Shaping a minibinder for a Domibacillus DUF1797 protein

The target, a DUF1797 domain-containing protein from Domibacillus: MSFDHIKEMLETLCYYKDVDIIHTFNKDEEPLLKVSCVKNTKTLQLAFIQNQTIEYYEDVEEAAFIIGEIIDQ

The starting minibinder, 81 residues long: NNGFKKITKNVVKEGEEALKKGDLTKAEEMRIILKELIQKLLKMFDEEKDDEELDLILEAIVSTLKTLEKVRKFIKEAKSN

Predicted structure:
């Protein structure tokens, strides 16, 4: 999945944040992270499933790069 | 695969017609249907590897989210009275 597609998905989540959408990125059918937009913000929440950590990103391009690195491993 | 575009257009149209009619019962049904469609489209997006198909799936996601947002807002306002 390209950086541009990941970025566009993240932008979509933040644009429609009141719909409460959570997207799960998988690798080889294993869930790696859940992404959502924090309500009333432009902040992305990345919940990493395997190490049970949460990171917040205000820069969509930075988040898209990190996600791309993880799912392409 | 090709069928998801037609299904999306039909579901979106049905949701918008419920809004035009002010049909609260139908809008509540469409909220469930639109949310189920979103979950299927999100799974398709995660699983697809072809760039052109990813573009098409994302277009369907956006169209469905736009309608779902309108439907949720209509229901919320209708229940606030």
């Amino acid at each position: 999945m390209s950086f541009d597609h990941i970025k566009e998905m993240l932008e979509t989540l933040c644009y429609y944040k009141d719909v409460d959408i959570i997207h799960t990125f998988n690798k080889d059918e294993e869930p790696l992270l859940k992404v959502s937009c924090v309500k009333n913000t432009k902040t992305l929440q990345l919940a990493f499933i395997q190490n049970q950590t949460i990171e917040y990103y205000e820069d969509v391009e930075e988040a898209a790069f990190i996600i791309g690195e993880i799912i392409d491993q | 695969n090709n069928g998801f575009k037609k299904i999306t257009k039909n579901v979106v149209k049905e949701g918008e017609e419920a809004l035009k009619k002010g049909d609260l019962t139908k809008a509540e049904e469409m909220r469930i249907i639109l949310k189920e469609l979103i979950q299927k489209l999100l799974k398709m997006f995660d699983e697809e590897k072809d760039d052109e198909e990813l573009d098409l799936i994302l277009e369907a996601i956006v169209s469905t989210l736009k309608t779902l947002e309108k439907v949720r807002k209509f229901i919320k306002e209708a229940k606030s009275n």

The site on the target combines a helical face (H5, E8, M9, T12 and Y16) with a strand running from H23 to N26. Between them, hydrophobic V19 and I21 alternate with acidic D18 and D20. The binder meets this surface with its second and third helices. Every target residue discussed here is numbered 26 or lower, and every binder residue 35 or higher.

Nothing here was measured: all structures and effects on binding are computed predictions. Each step changes the working design, meaning the best one so far.

Problem: What is the expected effect of D46N on binding?

Solution: It is expected to enhance binding. On the binder's second helix, aspartate hydrogen-bonds to target N26, whereas asparagine bonds to H23 and the backbone of T24. An amide can both donate and accept hydrogen bonds, which may suit this strand better. D46N joins the working design.

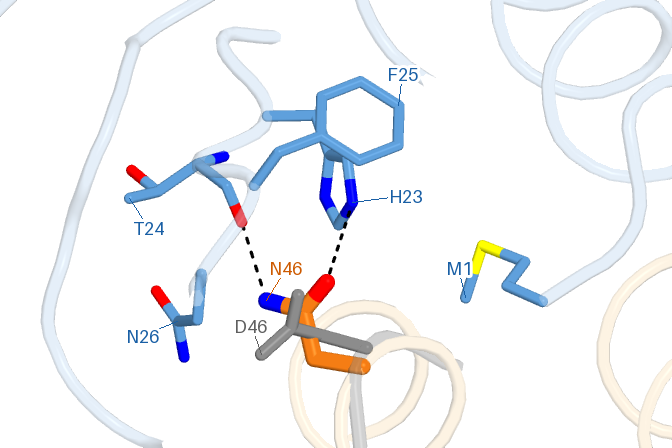
D46N near target H23, T24 and N26, with the old side chain gray, the new one orange and target residues blue. Throughout, dashed lines are the polar contacts of just the one model drawn; the text goes by what most predictions agree on, which may be fewer bonds.

Problem: Are K35Y, F45W and E69A together likely to harm binding?

Solution: No, they are predicted to help. On the second helix, Y35 reaches target I21 where lysine had no steady partner, and W45 adds H23 and F25 to phenylalanine's contacts with M1, H5 and M9. On the third, A69 gives up target Y16 but removes a negative charge near D18. Any of these could contribute, and all three changes are carried forward.

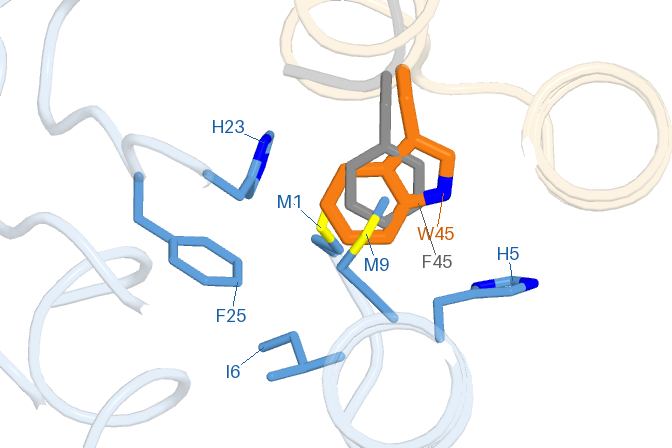
F45W among target M1, H5, M9, H23 and F25.

Problem: What do L42P, I61T and L65M do to affinity?

Solution: They sharply reduce predicted affinity, and no reliable binding arrangement emerges. In the working design, L42 rests against target M9 and H23, I61 grazes M9, and L65 lies against Y16, V19 and I21. Proline may disrupt the second helix, though its effect is not isolated.

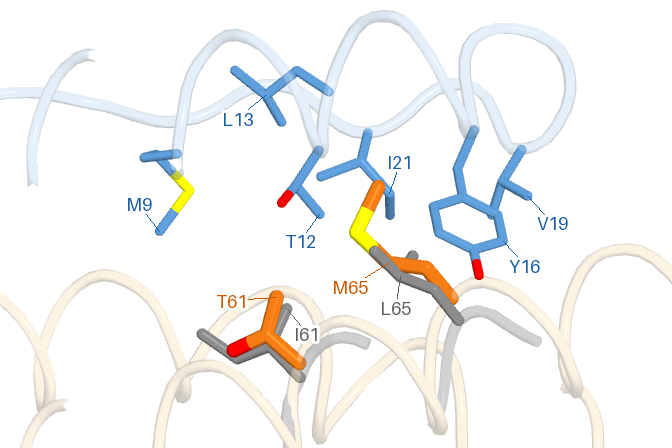
L65M and I61T overlaid on the earlier pose, near target M9, Y16, V19 and I21.

Problem: How are Q39V, W45Y and K66F expected to affect binding?

Solution: They are expected to diminish it greatly. Beforehand, Q39 skims target I21, W45 spans the helical face and strand, and K66 leans on Y16. The variant cannot be placed with confidence, so contacts cannot identify the cause.

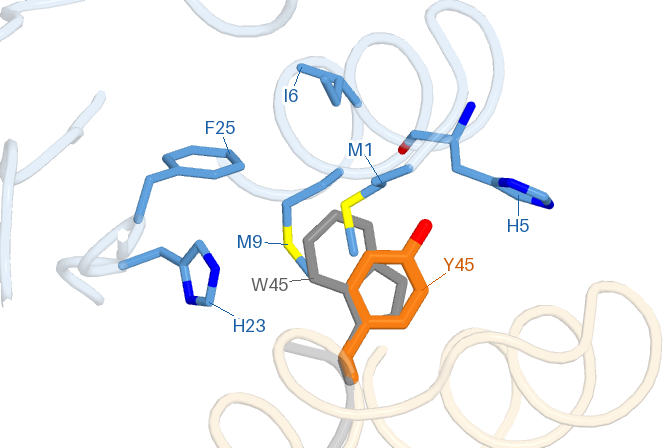
W45Y overlaid on the earlier pose, near target H5, M9, H23 and F25.

Problem: Is combining L42I, E48L and D51F likely to hurt binding?

Solution: Yes, the predicted harm is large, and the pose becomes uncertain. Isoleucine branches closer to the backbone than leucine and may fit target M9 and H23 poorly. But the binder also trades acids for hydrophobic groups at loop residue E48, near M1, and at D51, against H5, so the blame is unresolved.

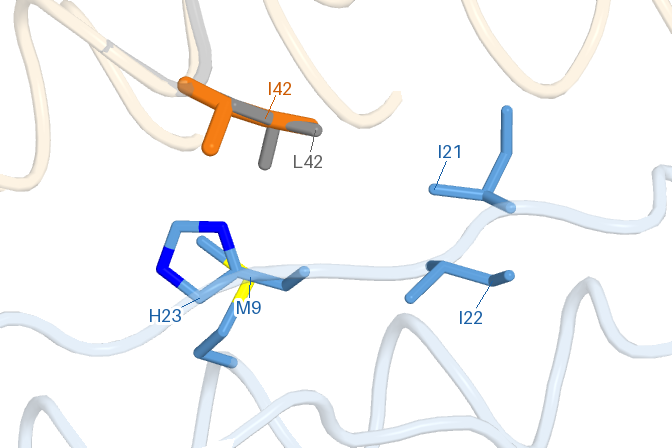
L42I overlaid on the earlier pose, near target M9, I21 and H23.

Problem: What does L65N do to affinity?

Solution: Computed affinity falls steeply, with no dependable pose. This third-helix leucine sits against target Y16, V19 and I21. Asparagine is similar in size but polar, which suggests that the patch needs a hydrophobic partner.

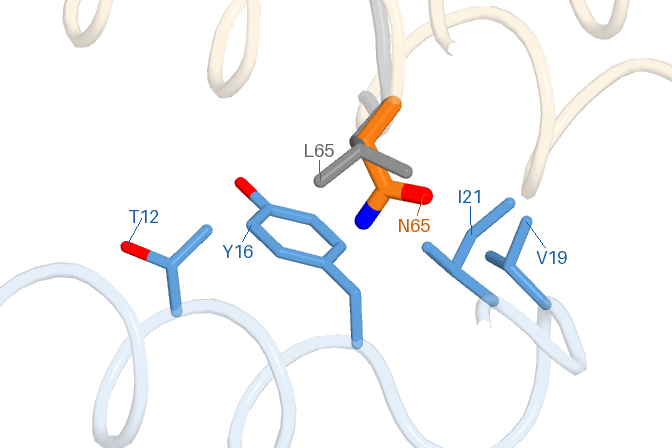
L65N overlaid on the earlier pose, near target Y16, V19 and I21.

Problem: What effect on binding should we expect from L58K?

Solution: Binding is expected to weaken. Leucine on the third helix touches target E8 and T12, while lysine forms a salt bridge with E8 and loses T12. The new charge pair apparently does not repay the lost packing.

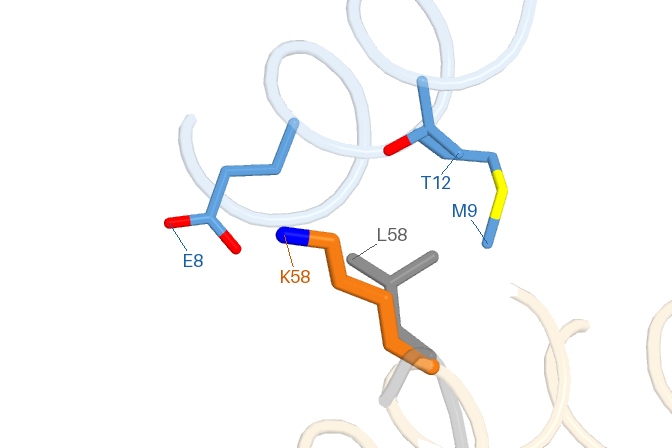
L58K beside target E8, M9 and T12.

Problem: Is R72K likely to be harmful to binding?

Solution: No, it is predicted to be about neutral. Lysine keeps the third helix's salt bridge to target D20 and its contact with V19, while the hydrogen bond moves from the backbone of D18 to that of V19. Either positive side chain seems to serve. The working design keeps arginine.

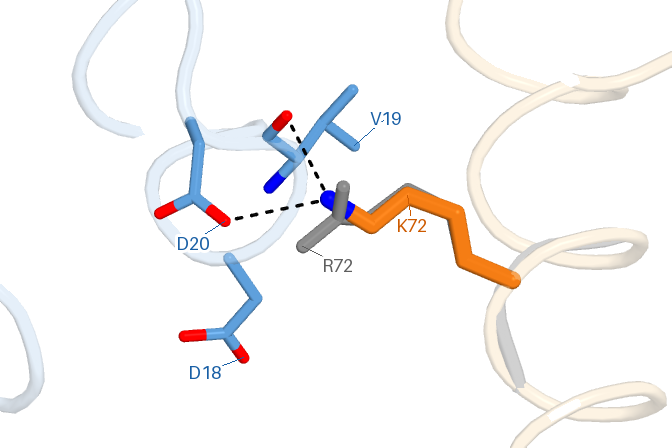
R72K beside target D18, V19 and D20.

Problem: What happens to affinity with I61V, L65R and A69L?

Solution: Predicted affinity drops greatly, and the binder sits differently. R65 leaves target V19 and I21 to lie along E11, T12, Y15 and Y16. V61 now meets Y16, and L69 meets Y15. The cost of burying a charge in the hydrophobic patch could explain the move, although all three changes may contribute.

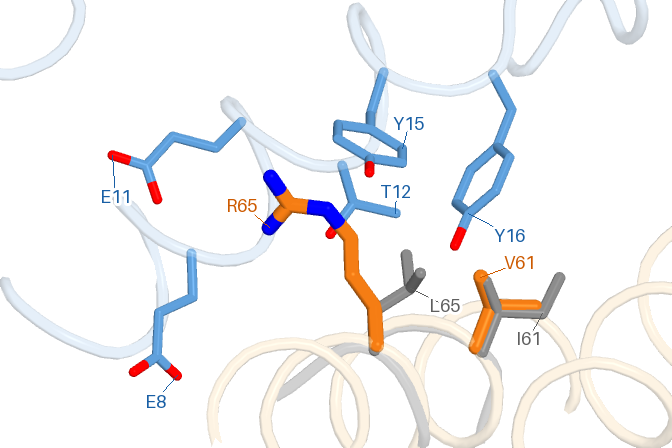
L65R and I61V near target E11, T12, Y15 and Y16, with the old binder overlaid on the new pose.

Problem: What is the expected effect of L42Y, N46Y and L65Y?

Solution: Much weaker binding is expected. Y42 retains target M9 and H23, and Y65 adds T12 and a hydrogen bond to H23. Y46, however, trades asparagine's hydrogen bonds for contact with F25, and binder W45 loses H23. Three new rings may crowd the interface.

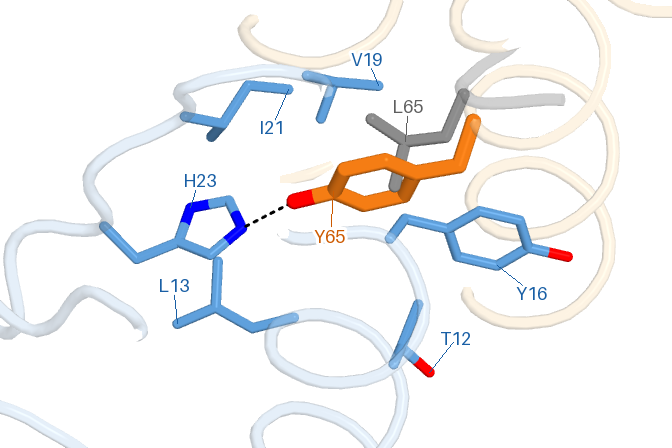
L65Y among target T12, Y16, V19, I21 and H23.

Problem: Are L42Y, L58F and L68I likely to damage binding?

Solution: Yes, severely, according to the prediction. Y42 gains target I21, F58 gains M9, and I68 stays against V19. Elsewhere, binder I38 loses I21, V62 loses Y16 and L65 loses V19. The larger side chains may make their contacts at their neighbours' expense.

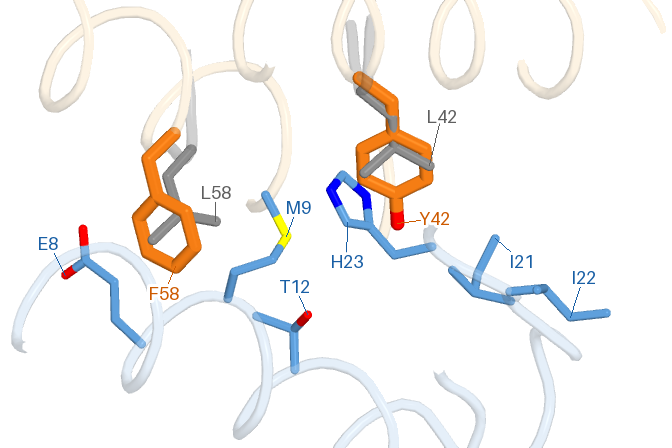
L42Y and L58F near target E8, M9, T12, I21 and H23.

Problem: What do I38V, W45F and R72I do to affinity?

Solution: They lower predicted affinity. On the second helix, the shorter V38 loses target I21, and F45 loses H23 and F25. I72 still touches V19 but cannot keep the D20 salt bridge or the bond to D18's backbone. This step cannot separate those losses.

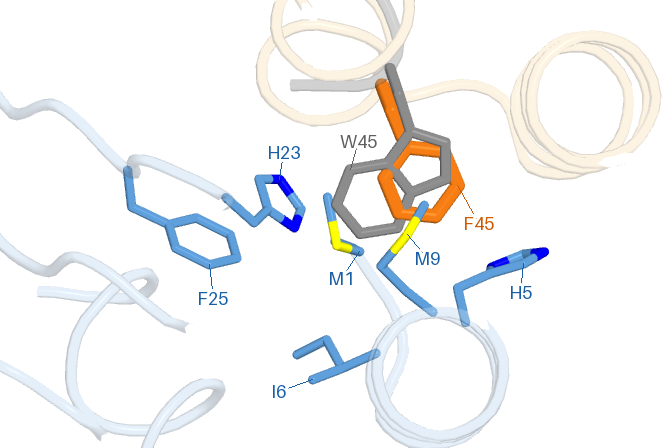
W45F near target M1, H5, M9, H23 and F25.

Problem: How is W45F alone expected to affect binding?

Solution: Little difference is expected. Phenylalanine keeps target M1, H5 and M9 while giving up H23 and F25, so tryptophan's extra reach seems dispensable. That points toward I38V or R72I for the previous loss, and toward K35Y or E69A for the earlier gain. W45 stays in the working design.

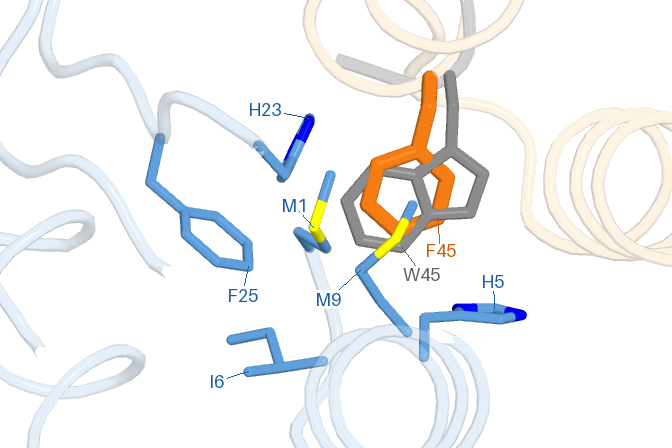
W45F among target H5, I6, M9, H23 and F25.

Problem: Is the set V62W, A69Y and R72Y likely to harm binding?

Solution: Yes, a large loss is predicted. Along the third helix, W62 extends from target Y16 to T12 and Y15, and Y69 meets Y16 and V19. Yet Y72 loses the D20 salt bridge, and binder N46 loses its hydrogen bond to H23. Added aromatic surface may be a poor exchange for those polar links.

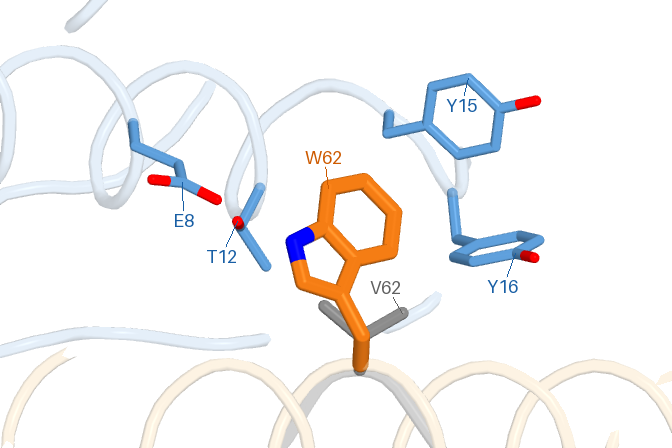
V62W beside target T12, Y15 and Y16.

Problem: What does V62Y do to affinity?

Solution: It reduces modelled affinity. Both valine and tyrosine rest against target Y16, so the contacts do not explain the result. The position may simply prefer a compact side chain.

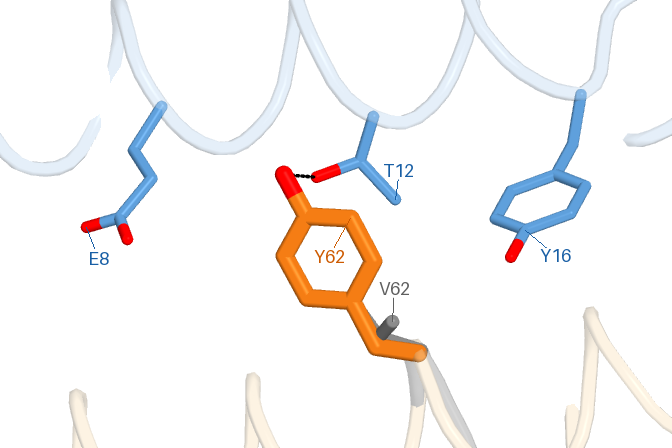
V62Y beside target E8, T12 and Y16.

Problem: What should we expect from E48L, K66L and R72Y?

Solution: Binding is expected to diminish greatly. L48 loses the loop's faint contact with target M1, and L66 only brushes Y16. Y72 merely grazes D18 and D20, where arginine made a hydrogen bond and a salt bridge. Removing positive charge near these acids is a plausible cause, though it is not tested alone.

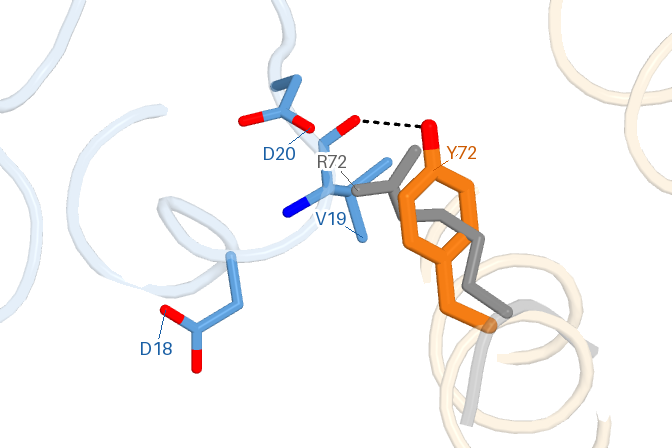
R72Y beside target D18, V19 and D20.

Problem: Is L65D likely to hurt binding?

Solution: Yes, it is predicted to be very harmful, leaving no trustworthy pose. Aspartate would put a charge where leucine covers target Y16, V19 and I21. As with asparagine, the likely problem is taking a polar group out of water and setting it against hydrophobic side chains.

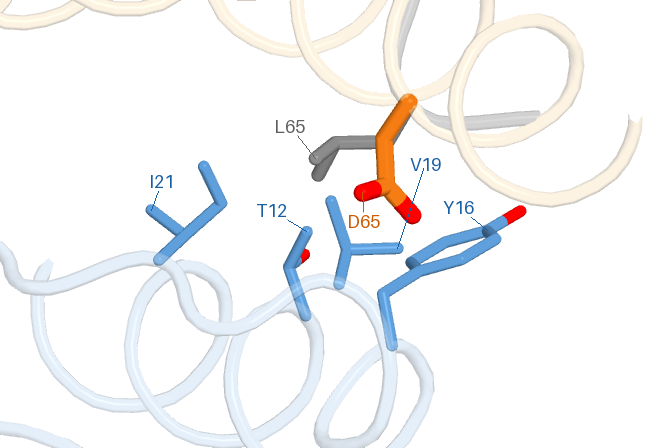
L65D overlaid on the earlier pose, near target Y16, V19 and I21.

Problem: How does affinity respond to I38V, L42M and N46S?

Solution: It is predicted to fall. V38 retains target I21 this time, and M42 adds I21 to leucine's contacts, although binder L65 loses V19. S46 lacks asparagine's hydrogen bonds to H23 and T24, making it one possible cause.

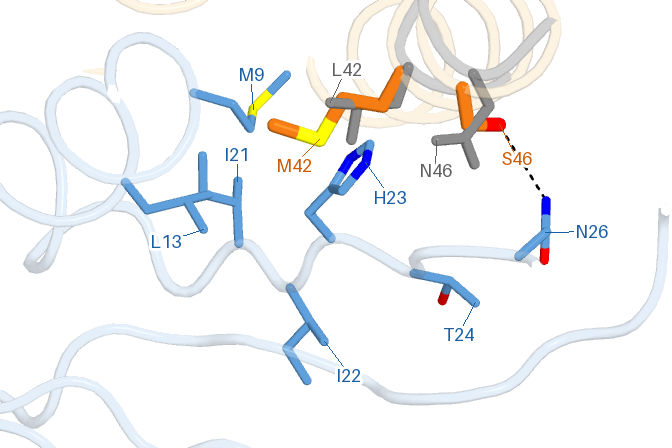
L42M and N46S near target M9, I21, H23 and T24.

Problem: What is the expected effect of N46S alone?

Solution: It is expected to diminish binding. Serine only brushes target M1 and H23, and the bonds to H23 and the T24 backbone disappear. It is probably too short to reach those partners, and this change could account for the previous result.

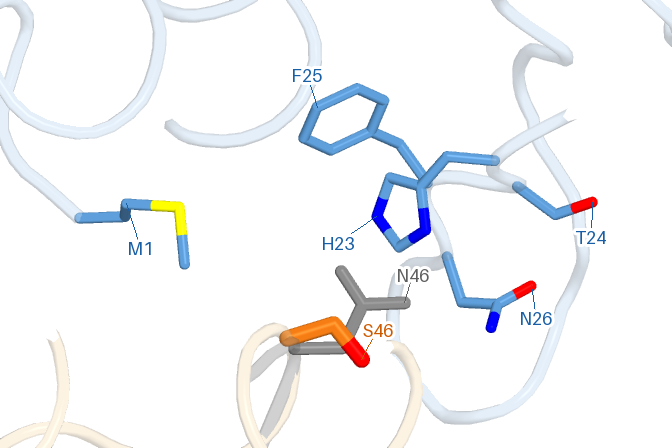
N46S beside target M1, H23 and T24.

The best design overall carries K35Y, F45W, D46N and E69A. It is predicted to bind better than the start, with a confidently modelled interface.

Its sequence: NNGFKKITKNVVKEGEEALKKGDLTKAEEMRIILYELIQKLLKMWNEEKDDEELDLILEAIVSTLKTLAKVRKFIKEAKSN

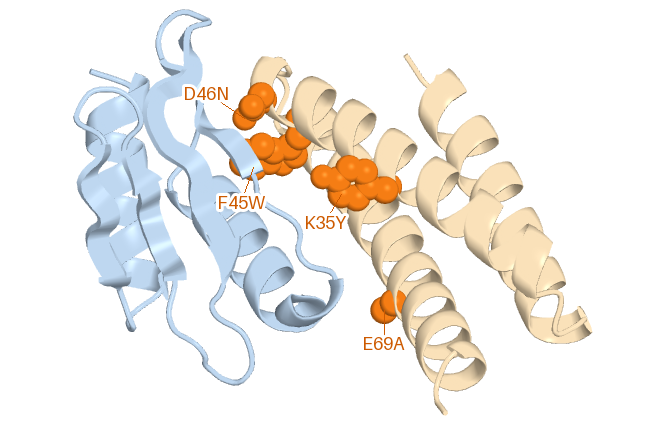
The final complex, with the target pale blue, the binder pale orange and the side chains that differ from the start as orange spheres.

The predictions favor a binder with a hydrophobic centre of moderately sized side chains. The clearest case is L65 against target Y16, V19 and I21, where asparagine or aspartate alone brings a large predicted loss. Leucine is also preferred to lysine at binder position 58, and valine to tyrosine at 62. I38 and L42 look worth keeping, though they are only ever changed alongside other residues. Position 45 accepts either phenylalanine or tryptophan against target M1, H5 and M9, while Y35 and A69 are supported only as part of a combined change.

Around that centre, the predictions favor asparagine at binder position 46, bonding to target H23 and the T24 backbone, and arginine or lysine at 72, pairing with D20. They argue against polar or charged groups in the hydrophobic patch, a shorter side chain at 46, and loading the interface with extra rings that gain contacts while displacing existing ones.